# A minibinder against a Staphylococcaceae phage protein

The starting design was an 84-residue minibinder against a protein, possibly a single domain, from a bacteriophage of Staphylococcaceae.

Starting design: EEEEENDIYLGYEKGNPVIIFKFDERAVILAVLLLREVKENGIDKKEFKKAAKEFYKKNKKSSAGKIVLLYLELVEEEEEEEEQ

Target: MKVDVKGIKEIEKYLDKKFSKKQMQRITDASLIVAGNKVVELLKKRMTVFEDTGATVDSIKLSEPKNINGTRTVQIHWTGKAGRQYVIHLNEFGRYDRGGNWVNTRGKGVIESALKTGREIYFKEVKRQLERAL

Predicted starting complex, target first:
Amino acid sequence: MKVDVKGIKEIEKYLDKKFSKKQMQRITDASLIVAGNKVVELLKKRMTVFEDTGATVDSIKLSEPKNINGTRTVQIHWTGKAGRQYVIHLNEFGRYDRGGNWVNTRGKGVIESALKTGREIYFKEVKRQLERAL
Amino acid sequence: EEEEENDIYLGYEKGNPVIIFKFDERAVILAVLLLREVKENGIDKKEFKKAAKEFYKKNKKSSAGKIVLLYLELVEEEEEEEEQ
């Protein structure tokens, strides 16, 4: 099987014959939960570096998978009032000085880094689940 | 925020931050199966990368095209590390 346009379509046919939509959803739901739990872990670890209280860290929750606008979705949310401030802090890329120049700060890209790791873990887990089902 | 499908991204719900995992299950599984075929069949990785980019161009902003291209980058990074 070649990996040109024709080869991709043959793999699509194989996929549709091998797995029902329900089986595909089961595989990816399990994988989303694994990746989501890792991202929650990473965010909790990074938030303790920036804050002394555990209450905001404990407010980070992973939702169950559900359909949102036709796409299977999992969410991480903060249940407390401080969530917005911690997201802003973790997402802080810098600040403007009085000359209008952007100055980088510590902690830049913490959320972006956690999301990158989450993507990697998600696809590794999908691969593991597929190997089990094949 | 433009990458609402086939990504993990930071969004907001009624002003509250939320991290969203939104993936087309068929597109994700397709991408993993394509990578499996490359590994098992010894397909030329240059030719695979070229074919995936052509597939992405023809299916620009499609879930499948975007996912295939994203995971080509991960495969290339792993192979560069192994060759060192």

The binder's second strand paired with a target strand through backbone hydrogen bonds, I19 to target I76 and F21 to target V74, and both side chains lay against hydrophobic surface. A loop carrying F23 led into the first helix, where V28, I29, L30, V32, L33 and L34 faced the target's helices.

All structures and outcomes here were predicted by a model, not measured in experiments. Each variant mutated the best binder so far, called the reference, and was compared with it.

## 1. Positions 26, 34 and 43

With R to L at position 26, L to R at position 34 and I to D at position 43, predicted affinity fell sharply. No reliable pose emerged. R26 had formed salt bridges with target E12 and D16, while L34 and I43 had covered target I8, I11 and V3. Exchanging charged and nonpolar side chains probably spoiled these matches.

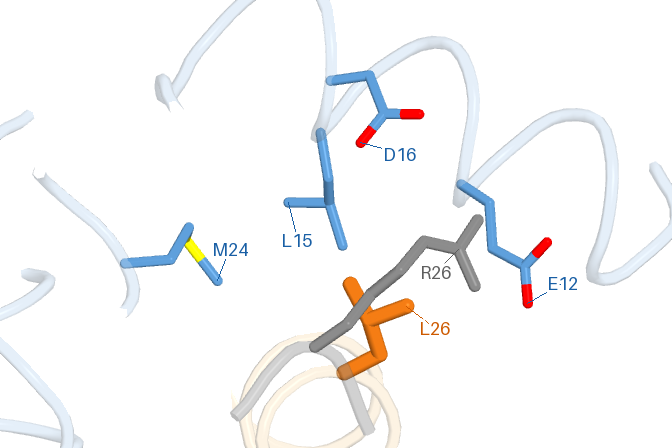
R to L at position 26, with the old side chain gray, the new one orange and target E12, L15, D16 and M24 blue. Here and below, any dashes link polar atoms that lie close in one sampled model; a bond that most other predictions lack is treated as absent in the text.

## 2. Position 23

F to I at position 23 left predicted affinity about level, and the reference stayed. Isoleucine gave up target L32 and Y122 but kept F123, suggesting that the first two contacts were dispensable here.

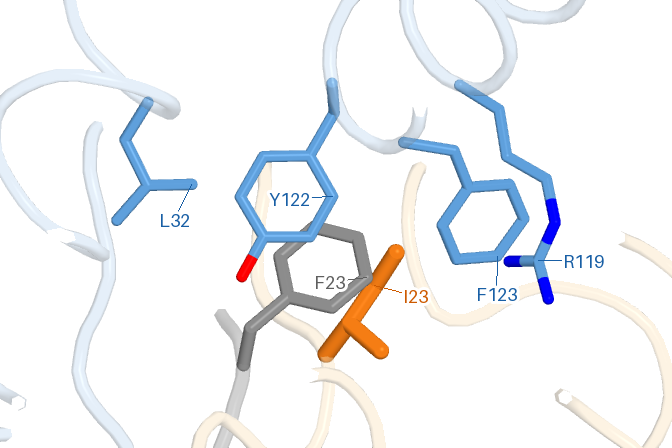
F to I at position 23, with target L32, R119, Y122 and F123.

## 3. Positions 13, 25 and 37

E to M at position 13, E to R at position 25 and E to D at position 37 were together predicted to diminish binding greatly. The binder could not be placed with confidence. E25 had rested on target M24 and T28, so arginine may have been repelled by nearby target K21, K22 and R26, though its effect was not isolated.

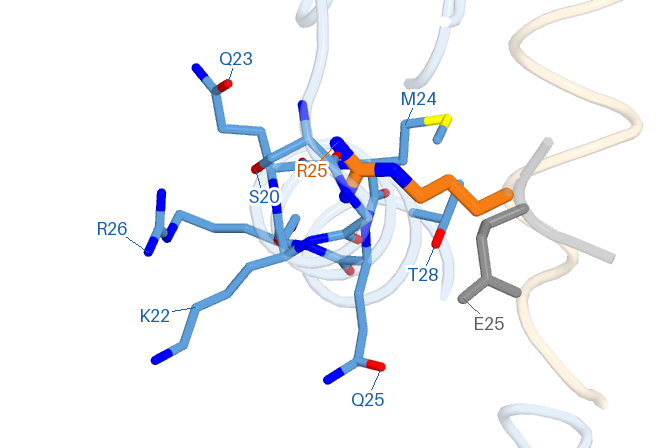
E to R at position 25, laid onto the reference pose, with target S20 through R26 and T28.

## 4. Positions 7, 23 and 29

Combining D to E at position 7, F to A at position 23 and I to A at position 29 gave a variant predicted to bind worse. The pose shifted, and position 7 lost its salt bridge with target R119. A23 no longer reached target F123, nor A29 target T28 and L130, consistent with alanine being too small.

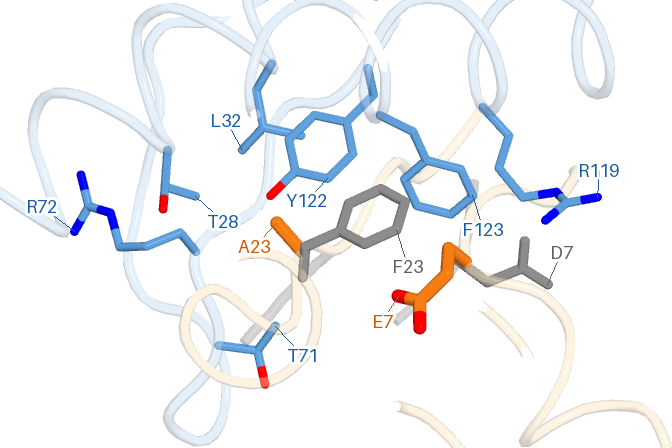
F to A at position 23 and D to E at position 7, with target L32, R72, R119, Y122 and F123.

## 5. Positions 17, 18 and 19

The variant with P to I at position 17, V to I at position 18 and I to L at position 19 came out behind in the prediction. Strand pairing survived, but L19 lost target W78, and I17 traded target G83, R84 and V87 for I88 and H89. All three stayed nonpolar, so shape probably mattered.

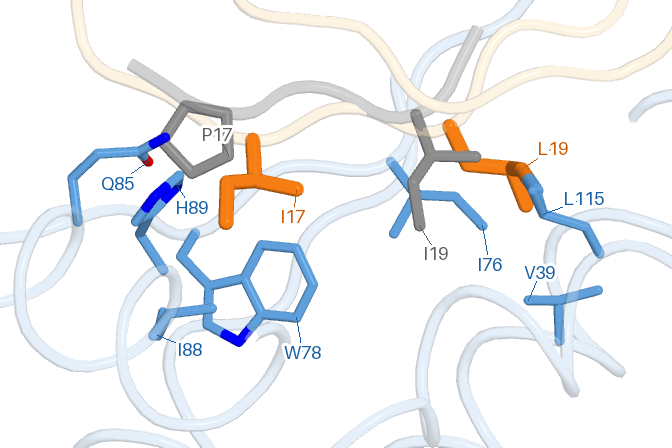
I to L at position 19 and P to I at position 17, with target I76, W78, I88, H89 and L115.

## 6. Positions 5, 30 and 33

Predicted affinity fell steeply after E to L at position 5, L to E at position 30 and L to D at position 33. There was no dependable pose. E5 had made no lasting contact, but the two original leucines had covered target I11, E12, Y14 and L15. Carboxylates presumably suited this mostly nonpolar patch poorly.

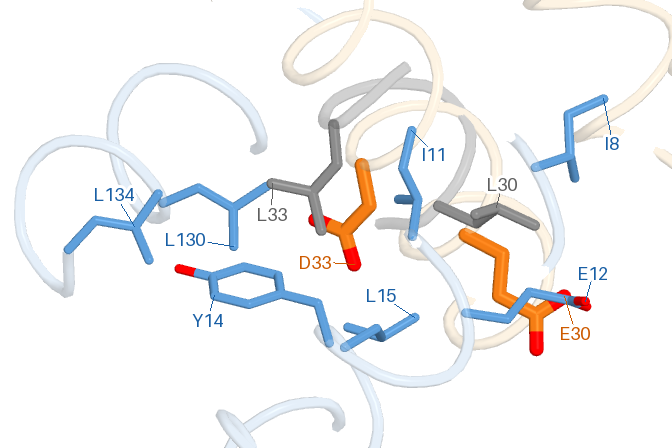
L to D at position 33 and L to E at position 30, laid onto the reference pose, with target I11, E12, Y14 and L15.

## 7. Position 29

I to V at position 29 was predicted to diminish binding. Valine kept target L15, M24 and L130 and exchanged T28 for L134. Being one carbon smaller, it probably filled this hydrophobic pocket less completely.

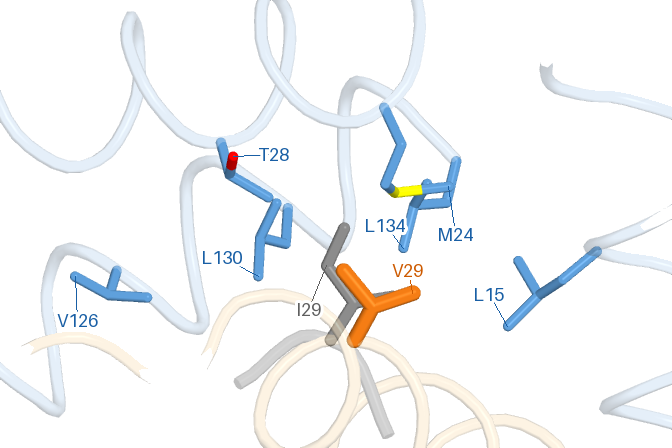
I to V at position 29, with target L15, M24, T28, L130 and L134.

## 8. Position 23

With F to H at position 23, the binder came out behind in the prediction. Histidine gained a hydrogen bond to target Y122 and a backbone hydrogen bond with R72, but lost F123. The polar contacts apparently did not replace that hydrophobic packing.

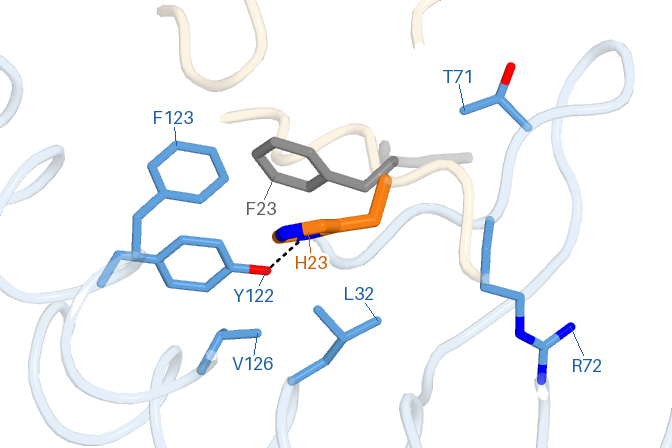
F to H at position 23, with target L32, R72, Y122 and F123.

## 9. Position 23

Predicted affinity fell with F to L at position 23. Leucine touched target T28, L32, Y122 and V126 but missed F123, and binder D7 lost its salt bridge. Among the replacements at position 23, only isoleucine kept target F123 and held level, suggesting that this partner mattered most.

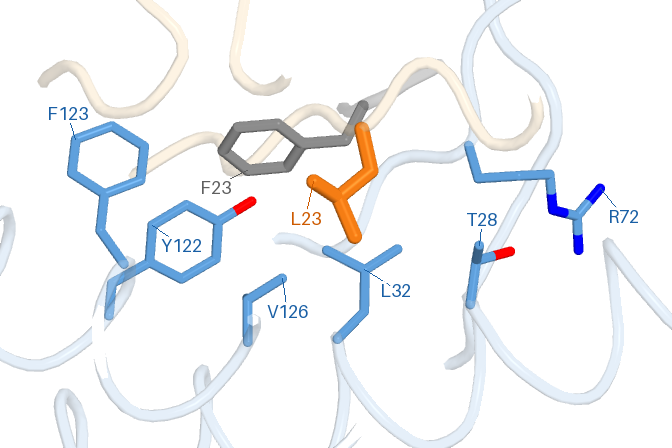
F to L at position 23, with target T28, L32, Y122, F123 and V126.

## 10. Position 36

R to T at position 36 made little difference to predicted binding and was not kept. Arginine had only grazed target Y14 and L134, and threonine merely brushed K127, so little seemed at stake.

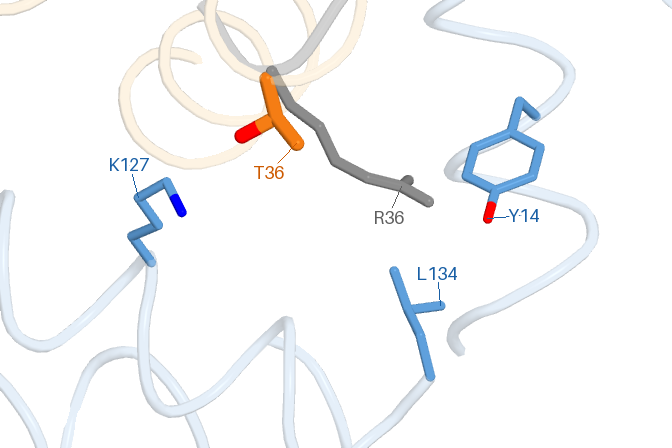
R to T at position 36, with target Y14, K127 and L134.

## 11. Positions 19, 22 and 43

A variant carrying I to V at position 19, K to Y at position 22 and I to W at position 43 was predicted to bind worse. All three kept their partners, and W43 added target M1, while binder F21 lost target A35 and G36. Looser strand packing was possible, but no single cause stood out.

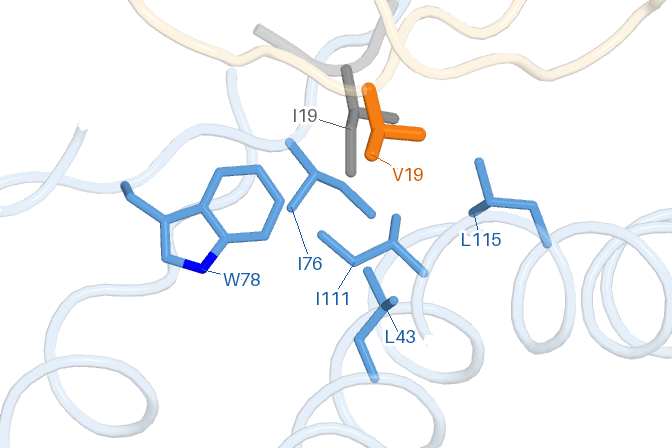
I to V at position 19, with target I76, W78 and L115.

## 12. Positions 10, 30 and 33

L to Y at position 10, L to E at position 30 and L to I at position 33 put the variant behind in the prediction. The pose moved, and Y10 left target V87 for W78, F93 and I111. E30 sat close to target E12, a plausible source of repulsion.

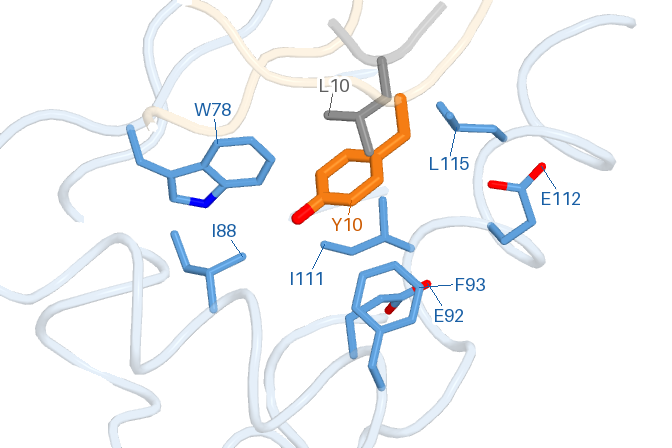
L to Y at position 10, with target W78, F93 and I111.

## 13. Positions 29, 64 and 73

With I to F at position 29, A to R at position 64 and E to G at position 73, predicted affinity rose. This variant became the reference.

F29 kept target L15, M24 and L130 and reached I27 and V126 in place of T28. Where alanine had made no lasting contact, R64 lay along target V5, I8 and K9 and formed a salt bridge with E12, which binder R26 released. Position 73 had no stable partner before or after. A fuller pocket and a new contact from the third helix may both have helped, but their shares could not be separated.

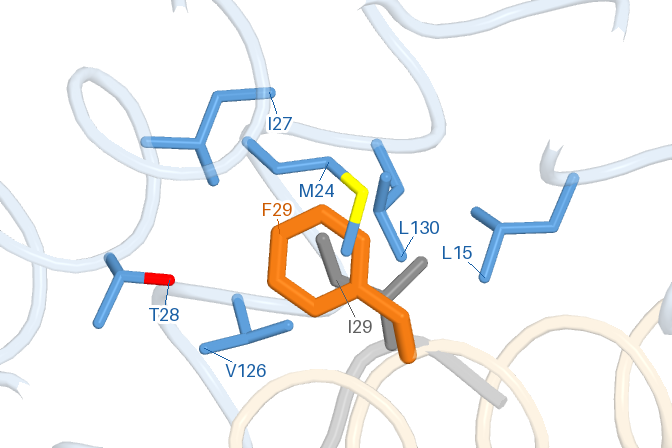
I to F at position 29, with target L15, M24, I27, T28, V126 and L130.

## 14. Position 3

E to H at position 3 was predicted to boost binding and was carried into the reference. Neither residue touched the target consistently. Elsewhere, binder L10, N16 and P17 gained target N91, R84 and I88, respectively, but the contacts did not reveal how the mutation acted.

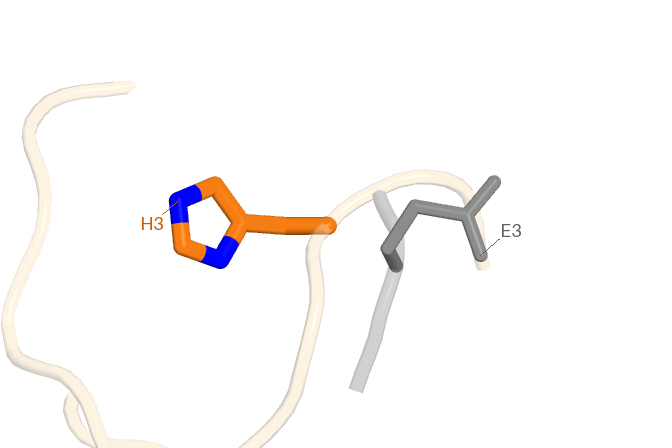
E to H at position 3, with no target residue near enough to draw.

## 15. Position 19

After I to T at position 19, the binder was predicted to bind far worse. Threonine retained the strand pairing and still touched target I76, W78 and L115, although binder L10 and N16 lost target N91 and R84. Placing a hydroxyl among hydrophobic side chains probably carried a heavy desolvation cost.

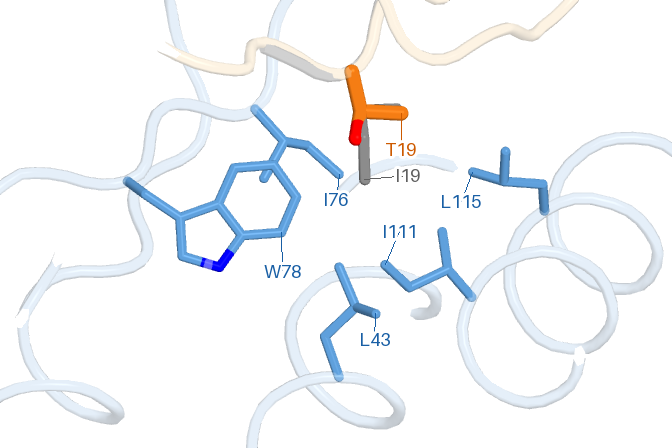
I to T at position 19, with target L43, I76, W78, I111 and L115.

## 16. Position 78

E to F at position 78 came out behind in the prediction. A salt bridge with target K127 gave way to packing against K124. This lysine-bearing surface seemed to prefer a negative charge to an aromatic ring.

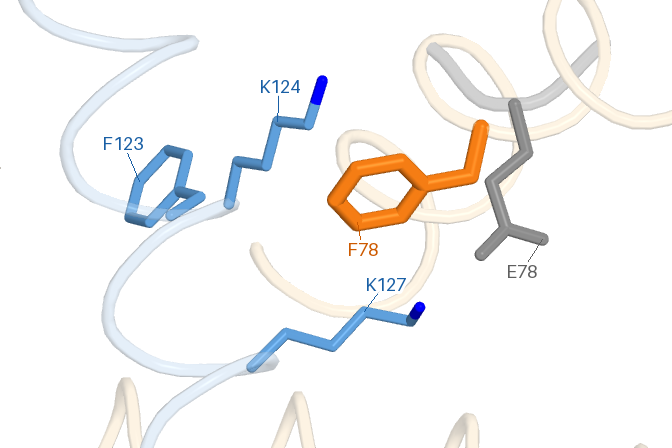
E to F at position 78, with target F123, K124 and K127.

## 17. Positions 8, 21 and 51

With I to F at position 8, F to L at position 21 and A to K at position 51, predicted affinity fell sharply. L21 held only target V74, losing L32, A35, G36, V39 and I76, and K51 lost target V3. F8 spread onto target L32, A35 and Y122, but apparently could not stand in for the ring at position 21.

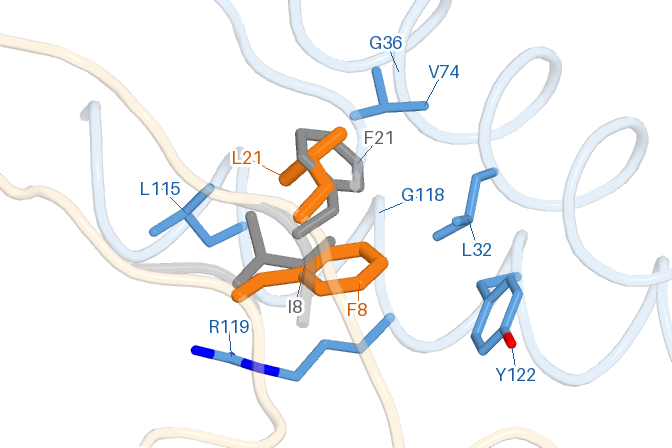
F to L at position 21 and I to F at position 8, with target L32, G36, V74, L115, R119 and Y122.

## What the target wants from a binder

The best design was variant 14, carrying E to H at position 3, I to F at position 29, A to R at position 64 and E to G at position 73. It was predicted to bind far better than the start, with a confidently modelled interface.

Final design: EEHEENDIYLGYEKGNPVIIFKFDERAVFLAVLLLREVKENGIDKKEFKKAAKEFYKKNKKSSRGKIVLLYLGLVEEEEEEEEQ

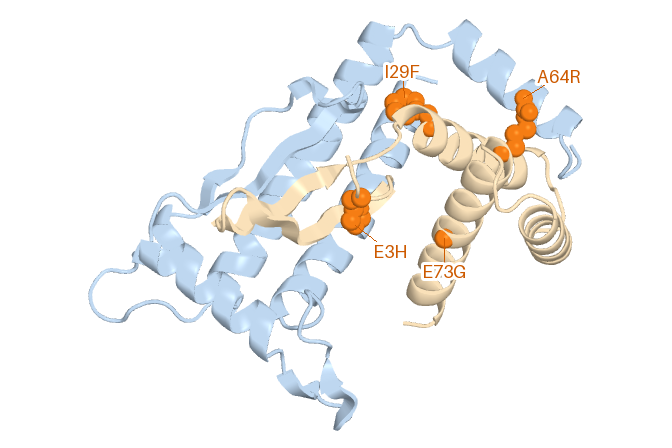
The final complex, with the target pale blue, the binder pale orange and side chains that differ from the start as orange spheres.

The predictions favored a paired strand with isoleucine at binder position 19 and phenylalanine at 21, followed by a hydrophobic residue at 23 that reached target F123. In the first helix they favored a large nonpolar side chain at 29 and leucines at 30 and 33. Around this core they favored complementary charges, with E78 beside target K127 and R64 beside target E12. Support for F21, F29, L30, L33 and R64 came only from combined mutations, and the benefit of H3 remained unexplained.

The predictions argued against shrinking the core side chains, placing polar or charged groups on hydrophobic patches, and giving up the salt bridge at position 78.